# Reshaping a nanobody's interface with a MIP18 family-like protein

The starting design is a 118-residue nanobody that sets all three of its binding loops, CDR1 to CDR3, against a MIP18 family-like domain-containing protein from Acidimicrobiales. Every structure and every effect on binding described here is computed, not measured.

Target: MSAPITGGETFSLASESAVVNATWSALSTVYDPELCLDVVSLGLVYDVRGNDTEVHVELTLTTPGCPASESLPAMARAAISEALGNKVAVDVRVVWDPPWSPAMMTETAARSLGFRGR

Starting design: EVQLVESGGGLVQPGGSLTLSCAASGSTMKPNYWAWYRQAPGKKRELVAGIYISGRTEYMDSVKGRFTISRDNAKNSVYLQMNSLRAEDTAVYYCAAGRFRNRNPWYWGQGTLVTVSS

Here is the predicted structure of the unmutated complex.
């Protein structure tokens, strides 16, 4: 008989810096201008890693080559830099593998777009 | 709702191997991050291994070289190959998935017991 585990436990490898946590918070304020939802809810943030001096973000886009979508990396960099200040080097890279799909959105985000999932 | 279902736990002799599996079901969302955690009696839950959607992996030091995490995006599944098992590896193993460690949405499985008996 296994005991169910609910959220809220402290994890021994929660060694991520305050920088990584602040970066995730900043990314939640960055909105895709086409979809009017934040990049975290859309599933566009593939990775965030860093320490007290640098942060690296892997971001994807919903449509390769769309001019409106290509502003997102700059918007993300700006939001992160504002949250972290000048002391942390911010690198935001666009990655394409795996290709983004609507399945990467939160269920709430998918419903707000009228999407039933794929 | 994402539901995570683990399998593959059991009783094994020291030096033996087990493969743990975890599948997500009941959801259209594909997790950005999969992880295996474990909790031995009287100890805090600890991250054993994690894998990002990019393919980047992380391991706790004591399992490096013995455990391998992998994912199958088409099956929405994650695996933990455990080799050279030791008594200290005895624990309930939990699958977890989401955007990043403990960031909403974040989901836990019910756990599968691994016992390494001398």
């Amino acid at each position: 008989m296994s005991a169910p585990i609910t959220g809220g436990e402290t994890f021994s490898l929660a060694s991520e810096s305050a920088v990584v946590n602040a970066t995730w918070s900043a990314l939640s304020t960055v909105y895709d201008p086409e979809l009017c939802l934040d990049v975290v809810s859309l599933g566009l943030v593939y990775d965030v890693r860093g320490n007290d001096t640098e942060v690296h973000v892997e971001l994807t886009l919903t449509t390769p080559g769309c001019p409106a979508s290509e502003s997102l990396p700059a918007m993300a960099r700006a939001a992160i830099s504002e949250a972290l200040g000048n002391k942390v080097a911010v690198d935001v890279r666009v990655v394409w593998d795996p290709p983004w799909s609507p399945a990467m959105m939160t269920e709430t985000a998918a419903r707000s777009l009228g999407f039933r999932g794929r | 709702e994402v539901q995570l279902v683990e399998s593959g736990g059991g009783l094994v002799q020291p030096g033996g191997s087990l493969t743990l599996s975890c599948a997500a079901s009941g959801s259209t969302m594909k997790p950005n991050y999969w992880a295996w955690y474990r909790q031995a009696p009287g100890k805090k839950r600890e991250l054993v291994a994690g894998i990002y959607i990019s393919g980047r992996t992380e391991y706790m030091d004591s399992v490096k070289g013995r455990f391998t995490i992998s994912r199958d995006n088409a099956k929405n599944s994650v695996y933990l190959q455990m080799n050279s098992l030791r008594a200290e590896d005895t624990a309930v193993y939990y699958c977890a998935a989401g955007r990043f460690r403990n960031r909403n949405p974040w989901y836990w499985g019910q756990g599968t017991l691994v016992t390494v008996s001398s």

Numbering is sequential along each chain, with no antibody scheme. CDR1 hydrogen-bonds to the backbone of target Val45 and Ala103. CDR2 covers target Tyr46, Asp47 and Pro98, while CDR3 reaches target Glu16, Asn21 and Trp24. Each variant is built on the current lead, the best design so far, and replaces it only by ranking better.

## 1. What do R56K and R99L do together?

The variant ranks worse than the start. Binder Arg56 forms a salt bridge with target Asp47, and binder Arg99 hydrogen-bonds to the backbone of target Val40 and Met104. With both replaced, the nanobody cannot be placed reliably, and neither substitution can be blamed alone.

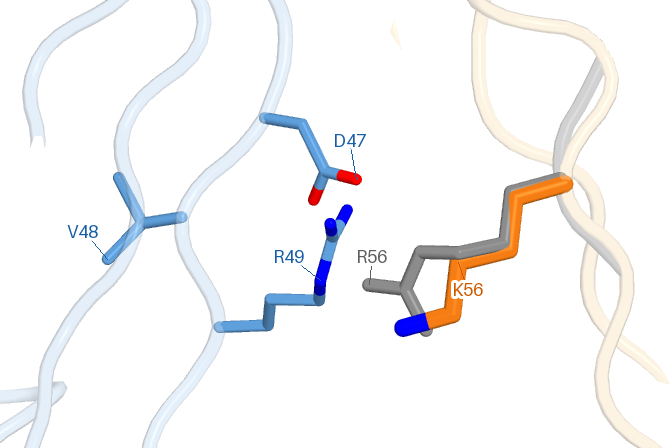
R56K overlaid on the earlier pose, with the old side chain gray, the new one orange, and target Asp47, Val48 and Arg49 blue. Throughout, dashed lines are the polar contacts of just the one model drawn; only those that persist from model to model count as bonds in the text.

## 2. How does K30I fare in CDR1?

It ranks far better and becomes the current lead. Isoleucine keeps lysine's backbone hydrogen bond to target Ala103 and also nestles against that residue. The added nonpolar contact may outweigh what CDR3 loses at target Met104 and Glu16 as the binder shifts.

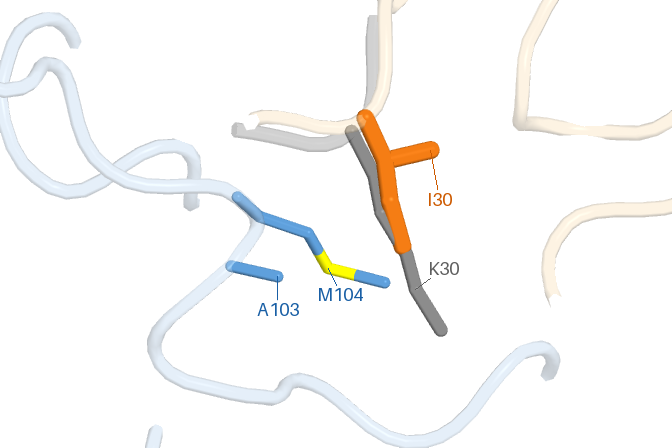
K30I beside target Ala103 and Met104.

## 3. What does S54L do in CDR2?

The ranking is about the same. Serine grazes target Tyr46, Asp47 and Glu58, while leucine, in a shifted pose, rests against the tyrosine and glutamate to no evident advantage.

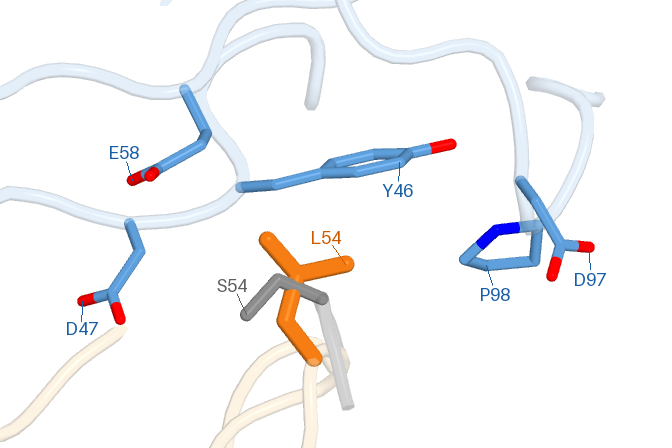
S54L among target Tyr46, Asp47 and Glu58.

## 4. What comes of T28G with A96G?

The pair ranks about level with the current lead. Binder position 28 only brushes target Ala103 either way, and position 96 has no lasting contact. The binder moves, trading a hydrogen bond to target Val45 for one to Met104.

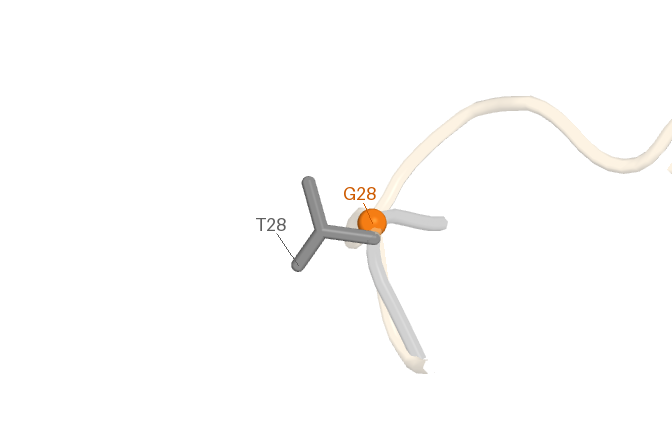
T28G, with no target residue near enough to draw.

## 5. And T28V?

Its rank is essentially unchanged. The pose shifts, but valine skims target Ala103 just as threonine does, suggesting that the hydroxyl contributes little.

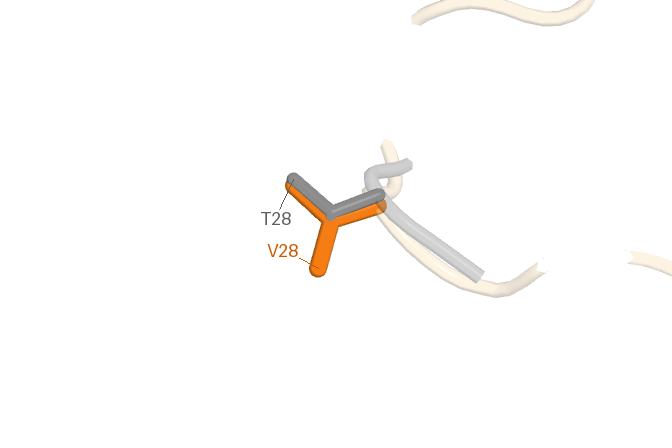
T28V, with no target residue within drawing range.

## 6. Does N104L matter in CDR3?

It performs about equally in silico. Asparagine has no steady partner, whereas leucine meets target Thr6, and the repositioned binder's Arg99 bonds to the backbone of target Val40. Extra contacts alone do not ensure a better rank.

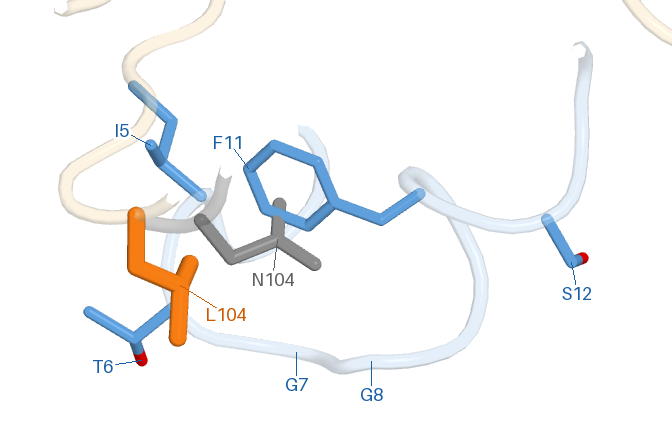
N104L near target Ile5, Thr6 and Phe11.

## 7. How do R99G and F100R perform together?

They outperform the current lead in silico by a wide margin, and both are kept. Binder Arg100 preserves phenylalanine's contact with target Trp24 and adds a hydrogen bond to target Asn21. Binder Arg99 only grazes target Val40 beforehand, and glycine may let the loop resettle. The new pose also gains hydrogen bonds to target Asp47 and Glu107 while losing one to Val45. Neither substitution can take sole credit.

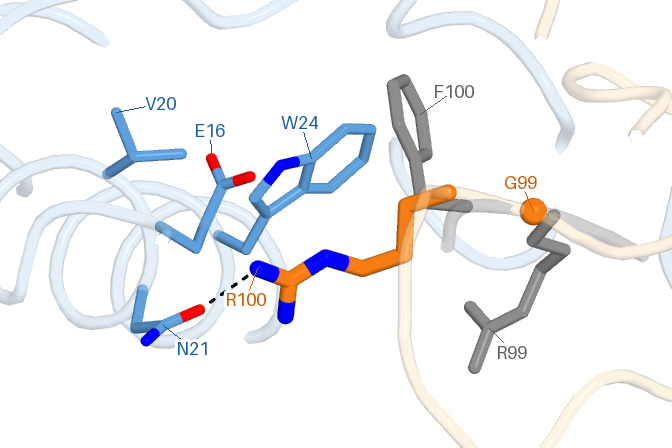
R99G and F100R near target Asn21 and Trp24, with the old binder overlaid on the new pose.

## 8. What about I53M in CDR2?

This variant ranks better and is carried forward. Both side chains lie against target Tyr46, Pro98 and Met104, so flexible methionine may simply fit this nonpolar patch more comfortably. Elsewhere, binder Ser27 replaces Tyr107 in bonding to target Glu107, and binder Ile30 leaves target Met104.

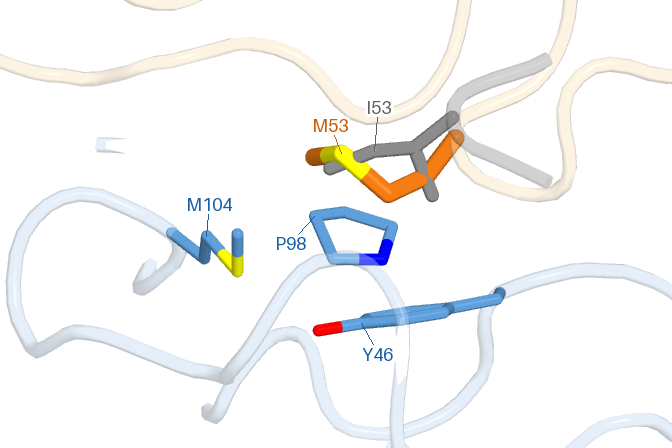
I53M against target Tyr46, Pro98 and Met104.

## 9. What happens with T28R and R101Q?

The pair ranks far worse. Binder Arg28 gains contacts with target Gly117 and Arg118. However, binder Gln101 moves onto target Trp24, giving up arginine's salt bridge to target Glu16 and hydrogen bond to the Ala14 backbone. That loss is a plausible cause, though this variant does not isolate it.

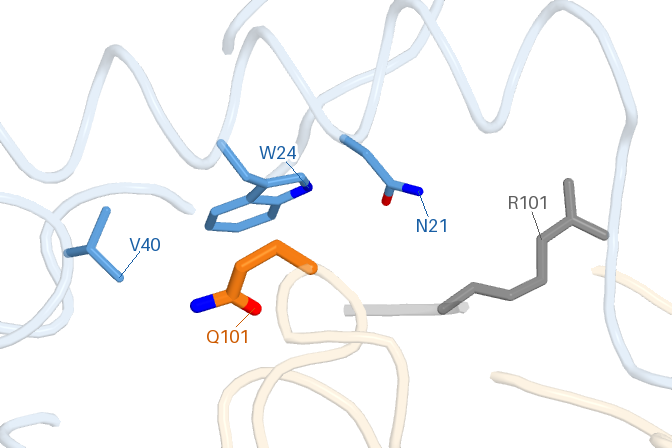
R101Q near target Asn21, Trp24 and Val40, with the old binder overlaid on the new pose.

## 10. How does R100W compare?

It underperforms heavily in silico. Tryptophan still leans on target Trp24 but lacks arginine's hydrogen bond to target Asn21, and binder Ser27 loses its bond to target Glu107. An aromatic surface appears insufficient here.

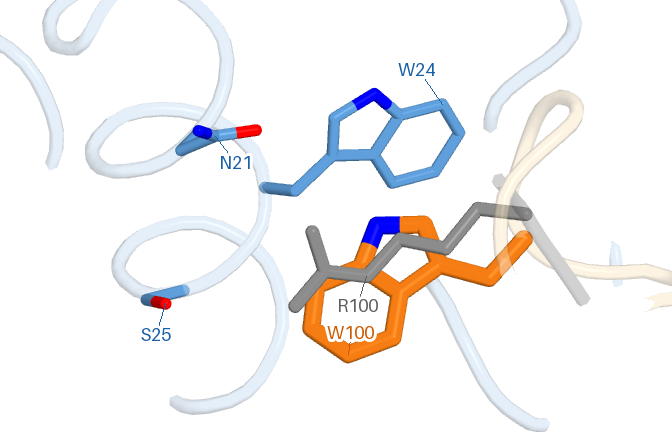
R100W beside target Asn21, Trp24 and Ser25.

## 11. What follows from Y52T with E58D?

The ranking hardly moves. Threonine maintains tyrosine's contact with target Asp47, and shortening binder Glu58 withdraws a negative charge from near target Glu16. Any relief may be offset as the pose shifts and hydrogen bonds rearrange.

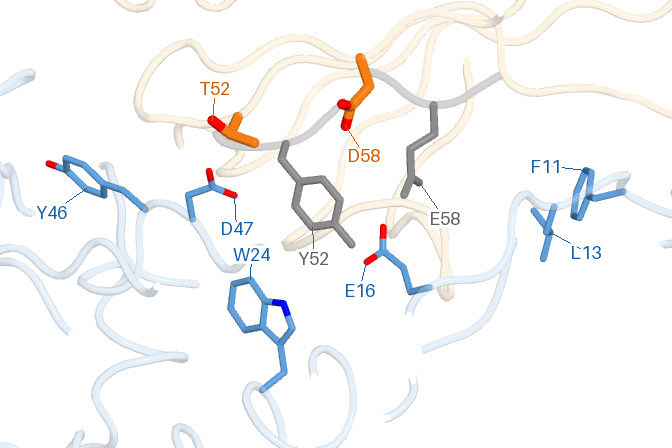
Y52T and E58D with target Glu16, Tyr46 and Asp47.

## 12. Where does R101W rank?

It ranks worse than the current lead. Tryptophan settles against target Trp24, abandoning arginine's bonds to target Glu16 and Ala14. New hydrogen bonds elsewhere, to the backbone of target Val45 and Tyr46, apparently do not repay the lost charge pairing.

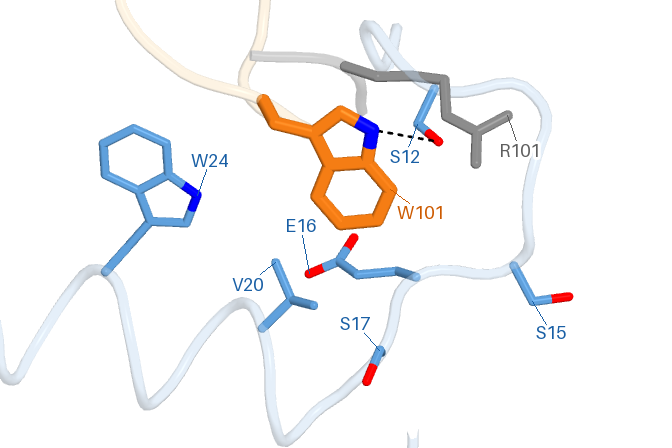
R101W near target Glu16 and Trp24, with the old binder overlaid on the new pose.

## 13. What is the effect of M29Y in CDR1?

The variant underperforms in silico. Methionine lies along target Thr106 and Glu107, whereas tyrosine meets target Met104, Met105 and Thr106. The rigid ring may push the binder into a less favorable position, but the contacts do not settle the cause.

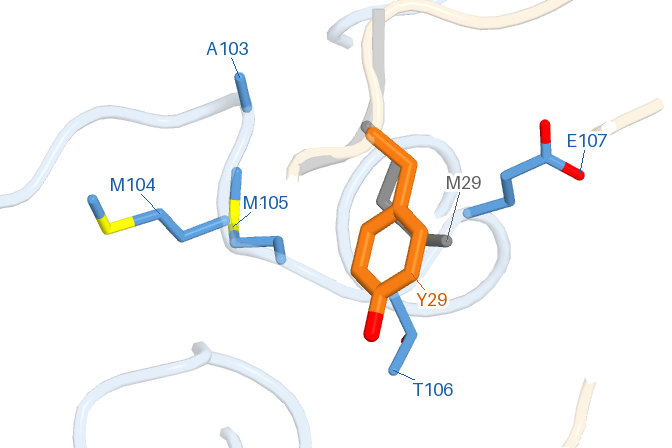
M29Y alongside target Ala103 through Glu107.

## 14. How does R100V fare?

It ranks far worse. Like tryptophan, valine retains contact with target Trp24, while the hydrogen bonds from binder position 100 to target Asn21 and from binder Ser27 to target Glu107 disappear. Similar losses with large and small hydrophobic residues suggest that arginine's polar tip matters.

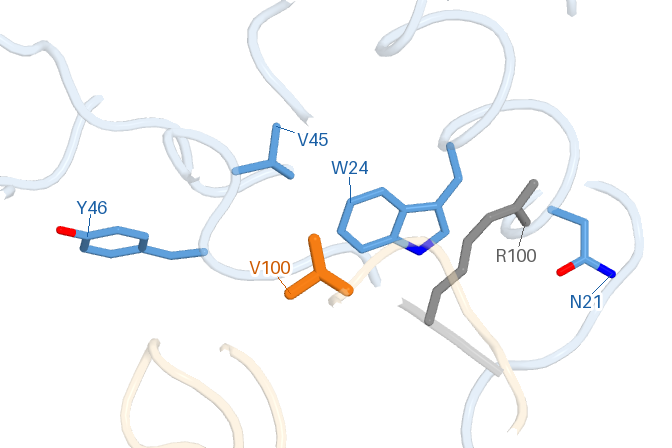
R100V beside target Asn21 and Trp24.

## 15. What does S54L do on the current lead?

This time it ranks better and is kept. Leucine exchanges serine's hydrogen bond to target Asp47 for contact with target Glu58, staying against Tyr46. Binder Asn32 now engages target Tyr46 too, and binder Ile30 regains target Met104. The same substitution is neutral in variant 3, so its value seems to depend on the intervening changes, perhaps the neighboring Met53.

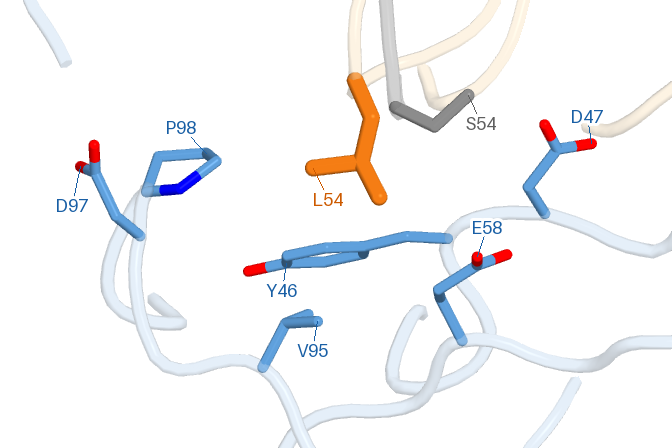
S54L among target Tyr46, Asp47, Glu58 and Val95.

## 16. What about L54F?

It underperforms sharply in silico. Leucine fits against target Tyr46 and Glu58, but phenylalanine yields no dependable model of the complex. The ring may be too bulky, though there are no contacts to confirm this.

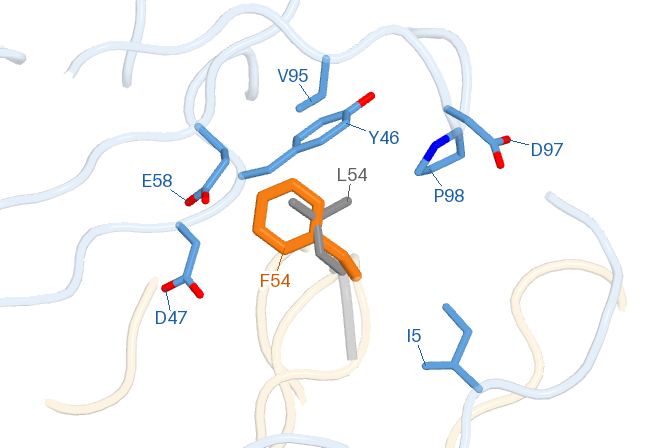
L54F overlaid on the earlier pose, near target Tyr46 and Glu58.

## 17. What does R101S change?

The design ranks far worse. Arginine lies against target Leu13 and pairs with target Glu16, while short, uncharged serine holds no stable contact. The binder shifts and also loses CDR1 contacts. As with glutamine and tryptophan, the missing salt bridge is a likely contributor.

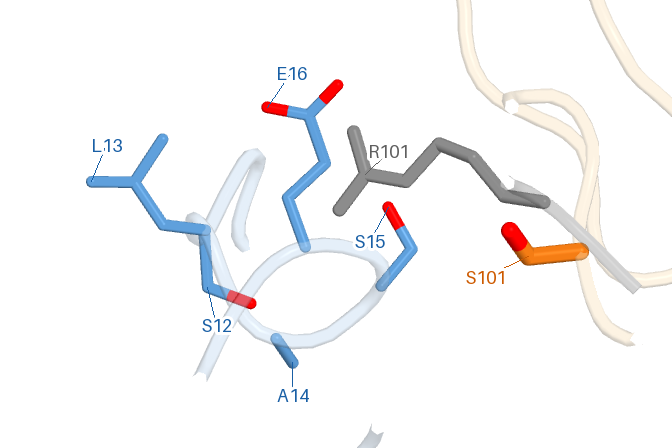
R101S near target Leu13, Ala14 and Glu16.

## 18. How do L54V and Y59L do together?

They rank far worse, and no reliable pose emerges. Valine may be too short to reach target Tyr46 and Glu58 as leucine does. Binder Tyr59 has no steady target contact but could support the nanobody's fold, so either substitution may be responsible.

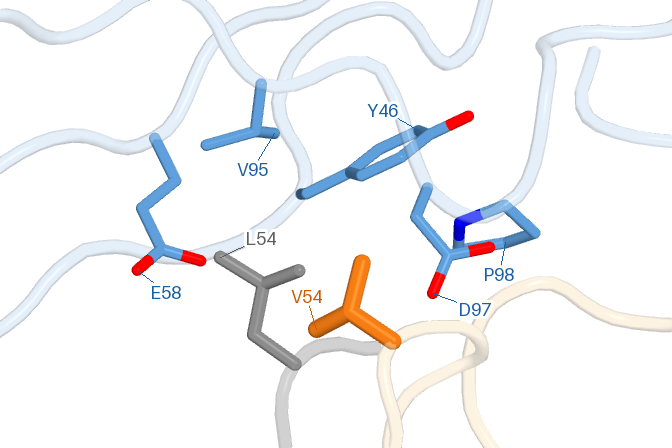
L54V near target Tyr46, Glu58 and Val95.

## Which design ranks best overall?

Variant 15 does, carrying K30I, I53M, S54L, R99G and F100R. It ranks far better than the start, and its interface is predicted with confidence.

Final design: EVQLVESGGGLVQPGGSLTLSCAASGSTMIPNYWAWYRQAPGKKRELVAGIYMLGRTEYMDSVKGRFTISRDNAKNSVYLQMNSLRAEDTAVYYCAAGGRRNRNPWYWGQGTLVTVSS

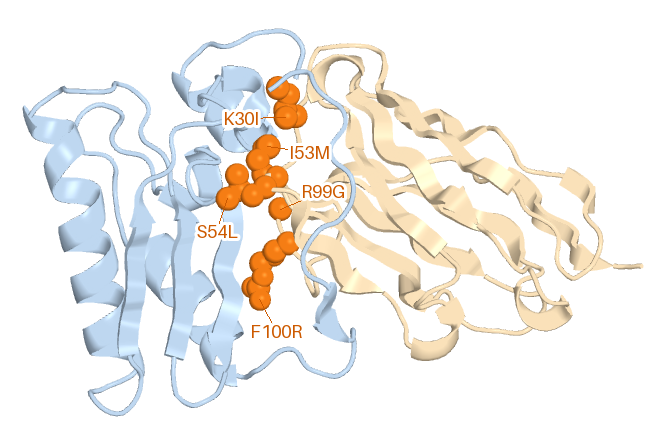
The final complex, with the target pale blue, the binder pale orange and side chains that differ from the start as orange spheres.

## What does this target want from a binder?

The predictions favor two arginines in CDR3. Binder Arg100, introduced alongside Gly99, rests on target Trp24 while hydrogen-bonding to Asn21, and binder Arg101 pairs with target Glu16. Every replacement of either arginine ranks lower.

In the other loops they favor nonpolar, nonaromatic side chains: isoleucine at binder position 30 against target Ala103 and Met104, methionine at 53 on the patch around target Pro98, and, in that setting, leucine at 54 against target Tyr46. Binder Arg56 retains its salt bridge to target Asp47, although its contribution is never isolated.

Binder positions 28, 52, 58, 96 and 104 tolerate some changes without benefit. The predictions argue against tyrosine at 29, phenylalanine at 54, and trading the polar bonds of Arg100 or Arg101 for surface contact alone.